The target is a rhodanese-like domain-containing protein from Clostridiaceae, possibly a single domain of it, with this sequence: MYKDIDITESIKLIDENKDLIILDVRTEEEYKEDGYIKNAKLIPLGRLLFSIDELDGYEDSPILVYCRRGSRSMQACEILEDNGFTELYNMMGGFSKLVNEGPKELWNK

The binder is an antibody Fv, and it starts as: VH: EVQLQQSGPDLVKPGASVKISCKTSGYTFIASRMHWVKQSHGKSLEWIGGIRAYSGKTSYNQKFKDKATMTVDKSSSTGYMELRSLTSEDSAVYYCTREDYDPDVNPYNIYWGQGTLVTVSS VL: DIQMTQTTSSLSASLGDRVTITCSASQGIGDSLNWYQQKPDGTVKLLIYYTDDLASGVPSRFSGSGSGTDYSLTISNLEPEDIATYYCQQFYRGTWTFGGGTKLEIK

Predicted complex (target, then binder):
Amino acid sequence: MYKDIDITESIKLIDENKDLIILDVRTEEEYKEDGYIKNAKLIPLGRLLFSIDELDGYEDSPILVYCRRGSRSMQACEILEDNGFTELYNMMGGFSKLVNEGPKELWNK
Amino acid sequence: EVQLQQSGPDLVKPGASVKISCKTSGYTFIASRMHWVKQSHGKSLEWIGGIRAYSGKTSYNQKFKDKATMTVDKSSSTGYMELRSLTSEDSAVYYCTREDYDPDVNPYNIYWGQGTLVTVSS
Amino acid sequence: DIQMTQTTSSLSASLGDRVTITCSASQGIGDSLNWYQQKPDGTVKLLIYYTDDLASGVPSRFSGSGSGTDYSLTISNLEPEDIATYYCQQFYRGTWTFGGGTKLEIK
Repeated sequence: MYKDIDITESIKLIDENKDLIILDVRTEEEYKEDGYIKNAKLIPLGRLLFSIDELDGYEDSPILVYCRRGSRSMQACEILEDNGFTELYNMMGGFSKLVNEGPKELWNK
Repeated sequence: EVQLQQSGPDLVKPGASVKISCKTSGYTFIASRMHWVKQSHGKSLEWIGGIRAYSGKTSYNQKFKDKATMTVDKSSSTGYMELRSLTSEDSAVYYCTREDYDPDVNPYNIYWGQGTLVTVSS
Repeated sequence: DIQMTQTTSSLSASLGDRVTITCSASQGIGDSLNWYQQKPDGTVKLLIYYTDDLASGVPSRFSGSGSGTDYSLTISNLEPEDIATYYCQQFYRGTWTFGGGTKLEIK
């Protein structure tokens, strides 16, 4: 089961968990052109199921999943949950909300 | 391009069951989520539930959890919804949808089937 | 359960008009709101996803806005092909609820 968390909770999670896996499920174009959360691993949603082995060893790690607004990352959380990942957080509002409301230090352009 | 082709129409008797198919084409069916929607004549759209194509896990609207059963067949890229214990209140058009994204242009989309008319008559 | 309300069940407008269709949720839905167009033949298409994102192939005269519990669909410069019923739909936490629909008629 995954948890929907807002931007404030997401920022706190990033700050408090040095071992947090940050998973970006946007397109490569979005990642390259719009910026990304520092240390995020990019696995676009359409490839996630077929690239699940890139997350081998992290099945019990905290993973924060984001996309542009929160819809694709919800689907990503469902895929990961079905594949044995146990601590999943969906960032509501996504990268768009983080850029508008969050500290600039958390993301690169 | 994703396309959804539904079976039917179906004319059925009260108390019987009906199983509607929804065959999909396009990119990756197993990474998608399929939803079923009811529309009674002259009325709004009503969500029945959703099914994860990869795992077969379901989420039902509480109103329909004793009426509908959703399944998928990954080998044929086809989803199914069975309606049981039919009454006249089950007469409606039933839509399948596929929640997916197009990697070329739009990373998110919801595609709709053409609808299946089910008529329950004595 | 999250209830979605479209107070206006039908609208009549002239070609070229600007029309706004509203939708309210019984609780906050975090902008998790789509708009659909259902043509008279029953065909349904996604118009707007996530409050204000235009779906592929949808004309720019369609736009969405809102936050919290209050959302709207605006159609500028009405065209004959815009004769349809318009539904809002929430998808907060993976469940769906549709509004009652707003039927748009053009004189």

The site is mostly helical. It includes a hydrophobic patch at Leu45, Leu49 and Phe50, an acidic stretch at Glu78, Glu81 and Asp82, and a loop carrying Arg69. Numbering runs sequentially along each chain, without an antibody scheme. All structures and binding effects here are predicted by a model, and none is an experimental finding.

The first variant makes the heavy-chain swaps T28D, R33M and R52N. Thr28 has no steady contact, Arg33 in CDR-H1 forms a salt bridge with target Glu78, and Arg52 in CDR-H2 lies against Glu78 while pairing with Glu81 and Asp82. Computed binding goes down sharply from the parent, the best design so far. The model finds no reliable pose, plausibly because positive charge is stripped from opposite the acidic stretch.

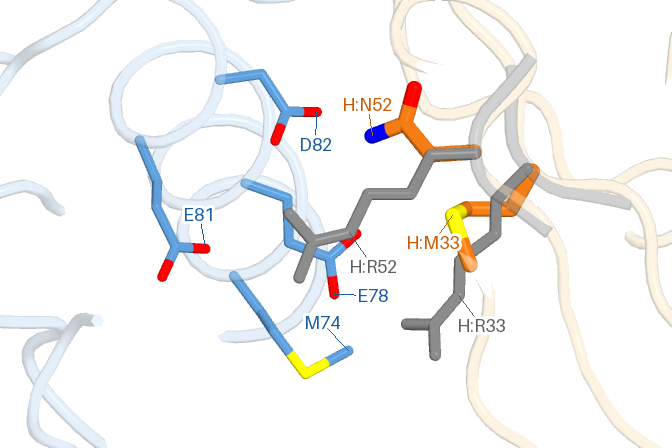
Heavy-chain R52N and R33M are laid onto the parent's pose, with old side chains gray, new ones orange, and target Glu78, Glu81 and Asp82 blue. In every panel, a dashed line is a polar contact in that particular model; the text follows the consensus of the predictions, so the two can differ.

Next, heavy-chain Y101F comes with light-chain A55E. Tyr101 in CDR-H3 rests on target Leu45 and Gly46, while Ala55 in CDR-L2 has no lasting partner. The variant scores far below the parent. Its placement is uncertain, and the lost hydroxyl cannot be separated from the added charge as a cause.

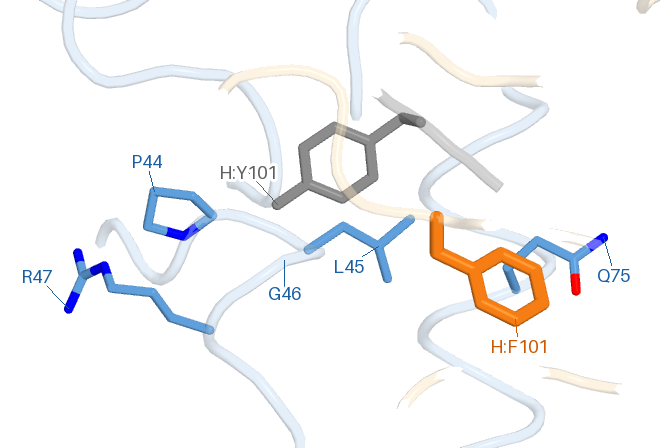
Heavy-chain Y101F is shown with target Leu45, Gly46 and Gln75.

Heavy-chain R33Y and R52S replace the arginines facing the acidic stretch, and light-chain Y49T replaces a framework tyrosine that hydrogen-bonds to target Arg68. Together they are predicted to weaken binding. No clear pose emerges, but neutral side chains cannot keep the salt bridges, which may account for part of the loss.

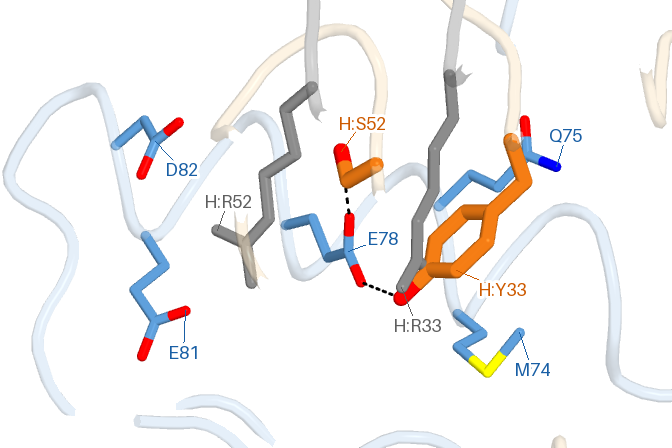
Heavy-chain R33Y and R52S appear with target Glu78, Glu81 and Asp82.

Light-chain R93N is a lone swap in CDR-L3, where the arginine only grazes target Asp4. By the model, the variant is much less likely to bind, and it has no dependable pose. So faint a contact hardly explains the drop, though longer-range attraction to the aspartate may matter.

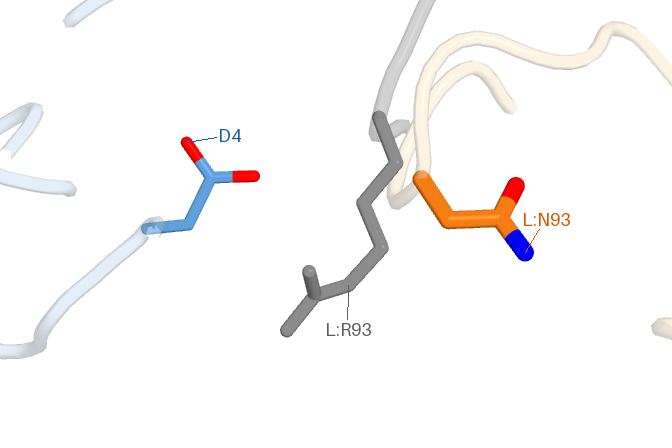
Light-chain R93N is drawn with target Asp4.

Heavy-chain P107Y and Y108N in CDR-H3 are combined with light-chain Y92R in CDR-L3. Pro107 makes no regular contact, Tyr108 leans on target Ser71, and Tyr92 on target Met92. The set is predicted to destabilize the complex severely. The geometry is unresolved; losing aromatic surface and losing a loop-stiffening proline are both possible causes.

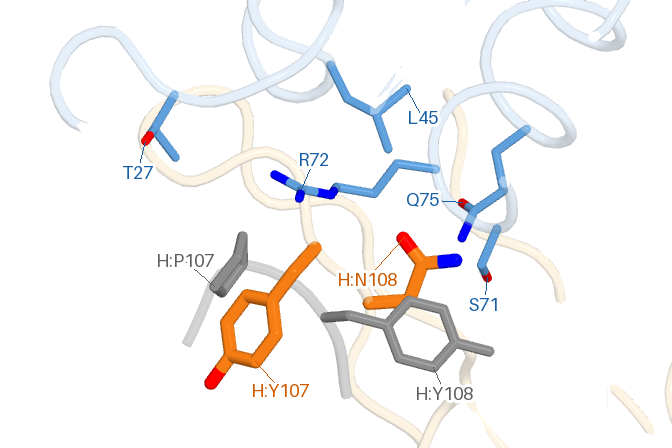
Heavy-chain Y108N and P107Y are overlaid on the parent's pose with target Ser71, Arg72 and Gln75.

Another variant carries heavy-chain T28M and S55R with light-chain D52Y. Thr28 has no steady partner, Ser55 touches and hydrogen-bonds to target Asp82, and Asp52 in CDR-L2 forms a salt bridge with target Arg69. Computed binding falls steeply, leaving no trustworthy pose. Arginine suits Asp82 in charge but may be too large here, and tyrosine cannot offer Arg69 a countercharge.

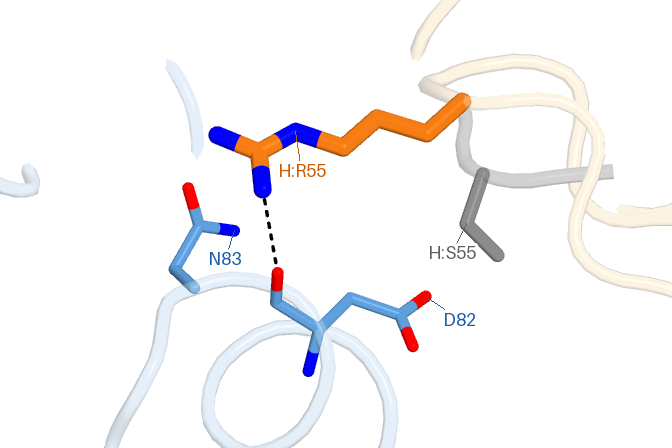
Heavy-chain S55R is shown with target Asp82 and Asn83.

Light-chain G30L in CDR-L1 and A55E in CDR-L2 both change residues without stable target contacts. This variant scores far below the parent and cannot be placed with confidence. The contacts offer no explanation. A55E has now appeared in two large losses, though never alone.

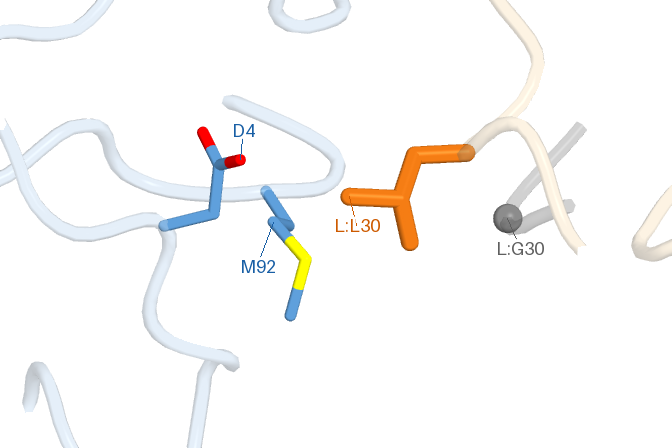
Light-chain G30L appears with target Asp4 and Met92.

Heavy-chain R52W and Y101F alter the arginine paired with target Glu81 and Asp82 and the tyrosine over target Leu45 and Gly46. The pair is predicted to weaken binding. With no settled pose to inspect, one inference is that the salt bridges are given up without compensation.

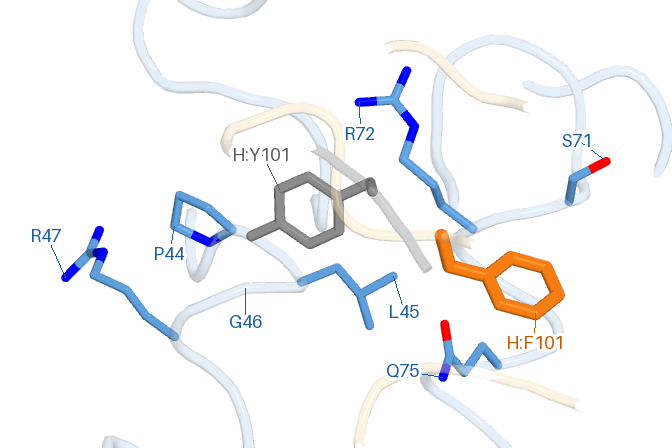
Heavy-chain Y101F is drawn with target Leu45, Gly46, Arg72 and Gln75.

Heavy-chain R52W is then paired with light-chain G30L, changing the same salt-bridging arginine and a glycine with no regular contact. The model makes this variant far less likely to bind. Its pose is again uncertain, and the lost charge pairing is again a candidate cause.

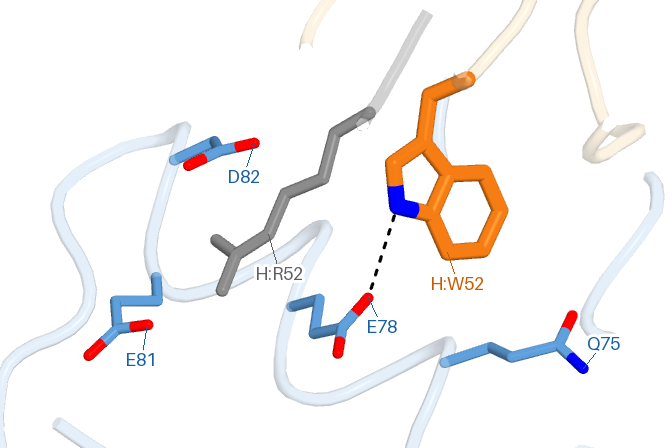
Heavy-chain R52W is shown with target Glu78, Glu81 and Asp82.

The next variant joins heavy-chain R52W and Y54K with light-chain T95L. Arg52 faces the acidic stretch, its CDR-H2 neighbor Tyr54 lies against target Leu49 and Asp82, and Thr95 in CDR-L3 has no steady contact. Computed binding goes up sharply, and all three swaps pass into the new parent.

The pose shifts. Heavy-chain Trp52 spreads over target Glu78, Ile79 and Asp82, heavy-chain Lys54 hydrogen-bonds to target Asn83, and light-chain Leu95 still finds no lasting partner. Elsewhere in the heavy chain, Ile30 leaves target Leu49 and Phe50 and Ser55 loses its packing against Asp82, while Ala31 and Pro103 settle onto Phe50 and Glu99 gains a hydrogen bond to Gln75. The broad indole seems to suit the helix surface in this arrangement. Since R52W also appears in two losing variants, any benefit probably depends on its companions, perhaps with Lys54 restoring positive charge to the loop.

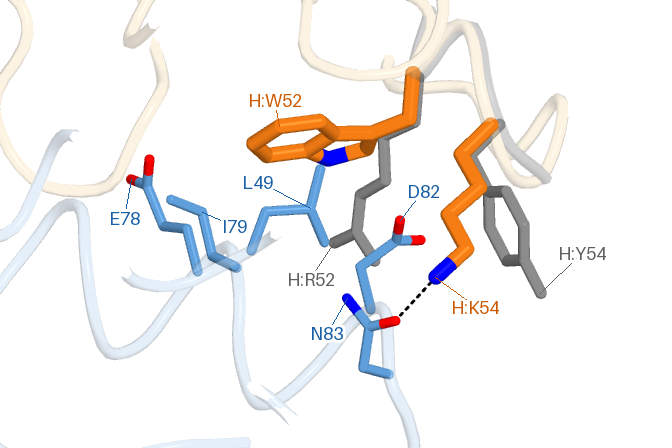
Heavy-chain R52W and Y54K appear with target Glu78, Ile79, Asp82 and Asn83, the old binder laid onto the new pose.

Light-chain D31N changes a CDR-L1 aspartate that forms a salt bridge with target Arg69, hydrogen-bonds with target Ser71 through side-chain and backbone groups, and sits against both. The swap is predicted to destabilize the complex greatly, and no convincing pose remains. Asparagine keeps nearly the same shape, which points to the negative charge as the important feature.

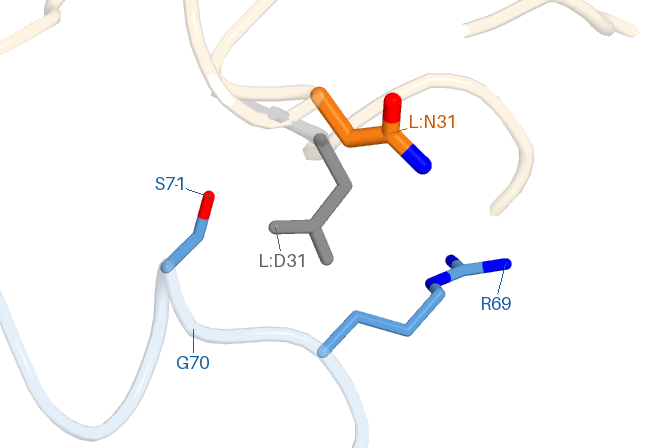
Light-chain D31N is overlaid on the parent's pose with target Arg69, Gly70 and Ser71.

Heavy-chain T28L and R33H come with light-chain R93S. In this parent, Thr28 touches target Phe50 and Arg33 pairs with target Glu78. Arg93 forms a salt bridge with target Asp4 and lies along target Tyr2, hydrogen-bonding to its backbone. The variant scores far below the parent. It lacks a reliable pose, likely in part because neither serine nor a mostly neutral histidine matches arginine's reach and charge.

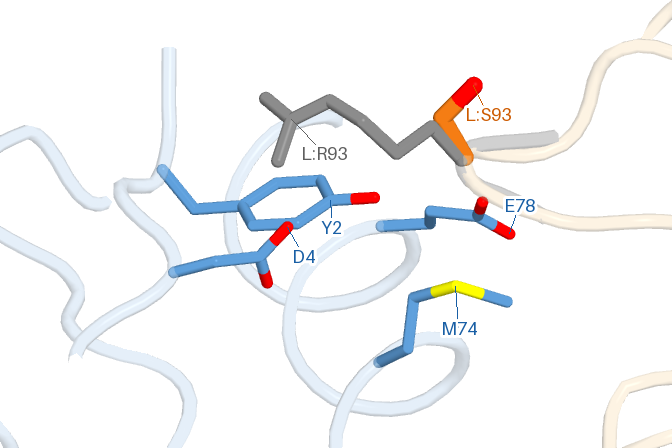
Light-chain R93S is laid onto the parent's pose with target Tyr2 and Asp4.

Heavy-chain Y101F and light-chain G30L are now tried together. Tyr101 here contacts target Leu45, Gln75 and Ile79, while Gly30 has no steady partner. The pair is predicted to strengthen binding, and both swaps are carried forward.

Phe101 stays against Gln75 and Ile79, and Leu30 reaches target Met92. Heavy-chain Tyr108 loses a hydrogen bond to target Gln75, and light-chain Asp31 loses its packing against target Arg69 and its bond to the Ser71 backbone. A better hydrophobic fit may outweigh these losses, though neither swap is isolated. Both belong to losing variants of the starting design, so the shifted pose or their different companions may matter.

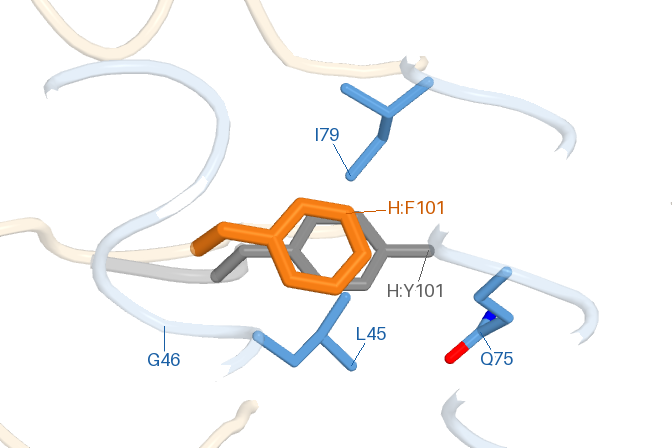
Heavy-chain Y101F is shown with target Leu45, Gln75 and Ile79.

Heavy-chain D104G changes a CDR-H3 residue with no persistent target contact. Computed binding goes up, and this variant becomes the parent. Gly104 makes no steady contact either, but nearby heavy-chain Asp102 now rests on target Phe50. The effect looks indirect: glycine's backbone freedom, or the removal of a charge, may let the loop sit better.

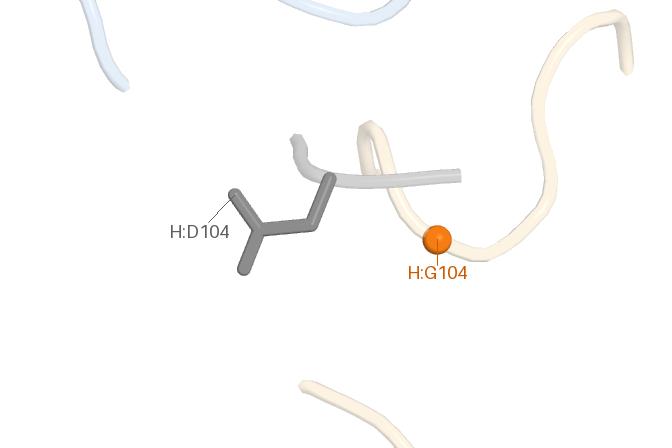
Heavy-chain D104G is shown, with no target residue close enough to draw.

Heavy-chain F101P replaces the ring that, in this parent, lies against target Leu45, Gln75 and Ile79. By the model, the variant is much less likely to bind. Pro101 keeps Ile79 and makes a backbone-to-backbone hydrogen bond with target Gly46, which heavy-chain Asp102 also now touches. However, heavy-chain Pro103 leaves target Gly46 and Phe50, and light-chain Arg93 loses its bond to the target Tyr2 backbone. The new hydrogen bond apparently cannot repay the lost aromatic surface and disturbed loop packing.

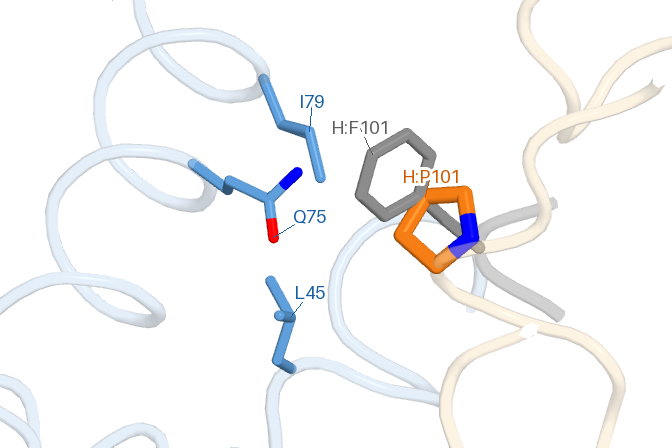
Heavy-chain F101P appears with target Leu45, Gln75 and Ile79.

Heavy-chain R33F and K57T are combined with light-chain S32N. Arg33 pairs with target Glu78, Lys57 in CDR-H2 only brushes target Glu81 and Asp82, and Ser32 in CDR-L1 hydrogen-bonds to target Ser71. Computed binding drops a long way, with no well-defined pose. The missing salt bridge is a reasonable suspect, since every variant replacing Arg33 loses, but each also carries other swaps.

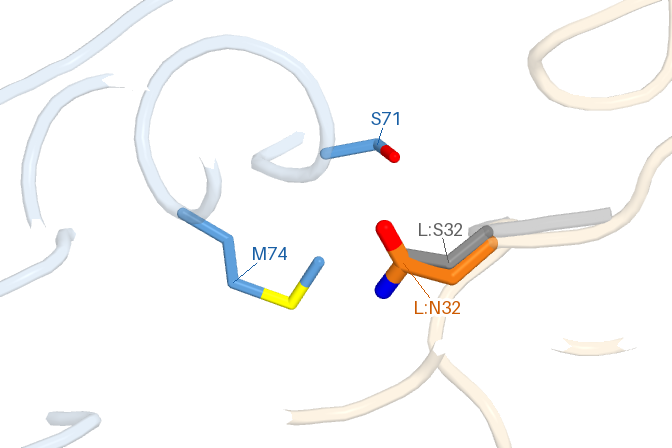
Light-chain S32N is overlaid on the parent's pose with target Ser71 and Met74.

The best design overall carries heavy-chain R52W, Y54K, Y101F and D104G with light-chain G30L and T95L. It scores far above the start, and its interface is predicted with confidence. Its sequence is: VH: EVQLQQSGPDLVKPGASVKISCKTSGYTFIASRMHWVKQSHGKSLEWIGGIWAKSGKTSYNQKFKDKATMTVDKSSSTGYMELRSLTSEDSAVYYCTREDFDPGVNPYNIYWGQGTLVTVSS VL: DIQMTQTTSSLSASLGDRVTITCSASQGILDSLNWYQQKPDGTVKLLIYYTDDLASGVPSRFSGSGSGTDYSLTISNLEPEDIATYYCQQFYRGLWTFGGGTKLEIK

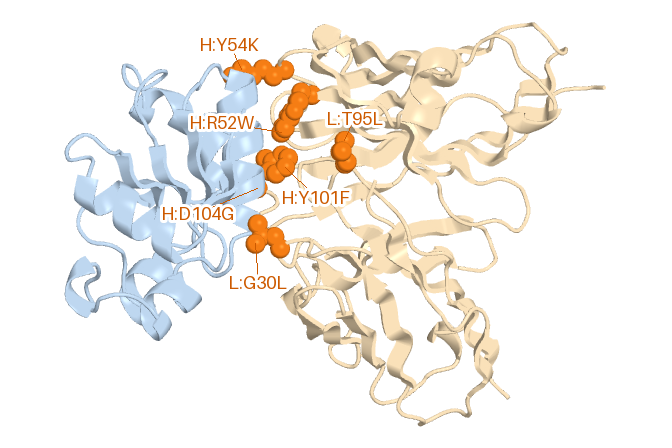
The whole final complex shows the target in pale blue and the binder in pale orange, with side chains that differ from the start as orange spheres.

Against this target, the predictions favor matched charges at specific points: light-chain Asp31 and Asp52 facing target Arg69, light-chain Arg93 facing target Asp4, and heavy-chain Arg33 facing target Glu78. Single swaps support Asp31 and Arg93 most directly. Hydrogen bonds supplement these pairs, running from heavy-chain Ser55 and Glu99 to target Asp82 and Gln75, respectively, and from light-chain Ser32 to target Ser71.

They also favor broad side chains over the helices. In the heavy chain, that means Trp52 on target Glu78, Ile79 and Asp82, accompanied by Lys54 and light-chain Leu95, and an aromatic ring at position 101 on target Leu45, Gln75 and Ile79. Heavy-chain Pro103 and its neighbor Asp102 cover target Phe50, with glycine preferred over aspartate at 104. In the light chain, Leu30 meets target Met92, while Phe91 and Tyr92 cover target Met74. The predictions argue against neutralizing the charge pairs above, putting proline at heavy-chain 101, or assuming that a swap behaves the same with different companions or in another pose.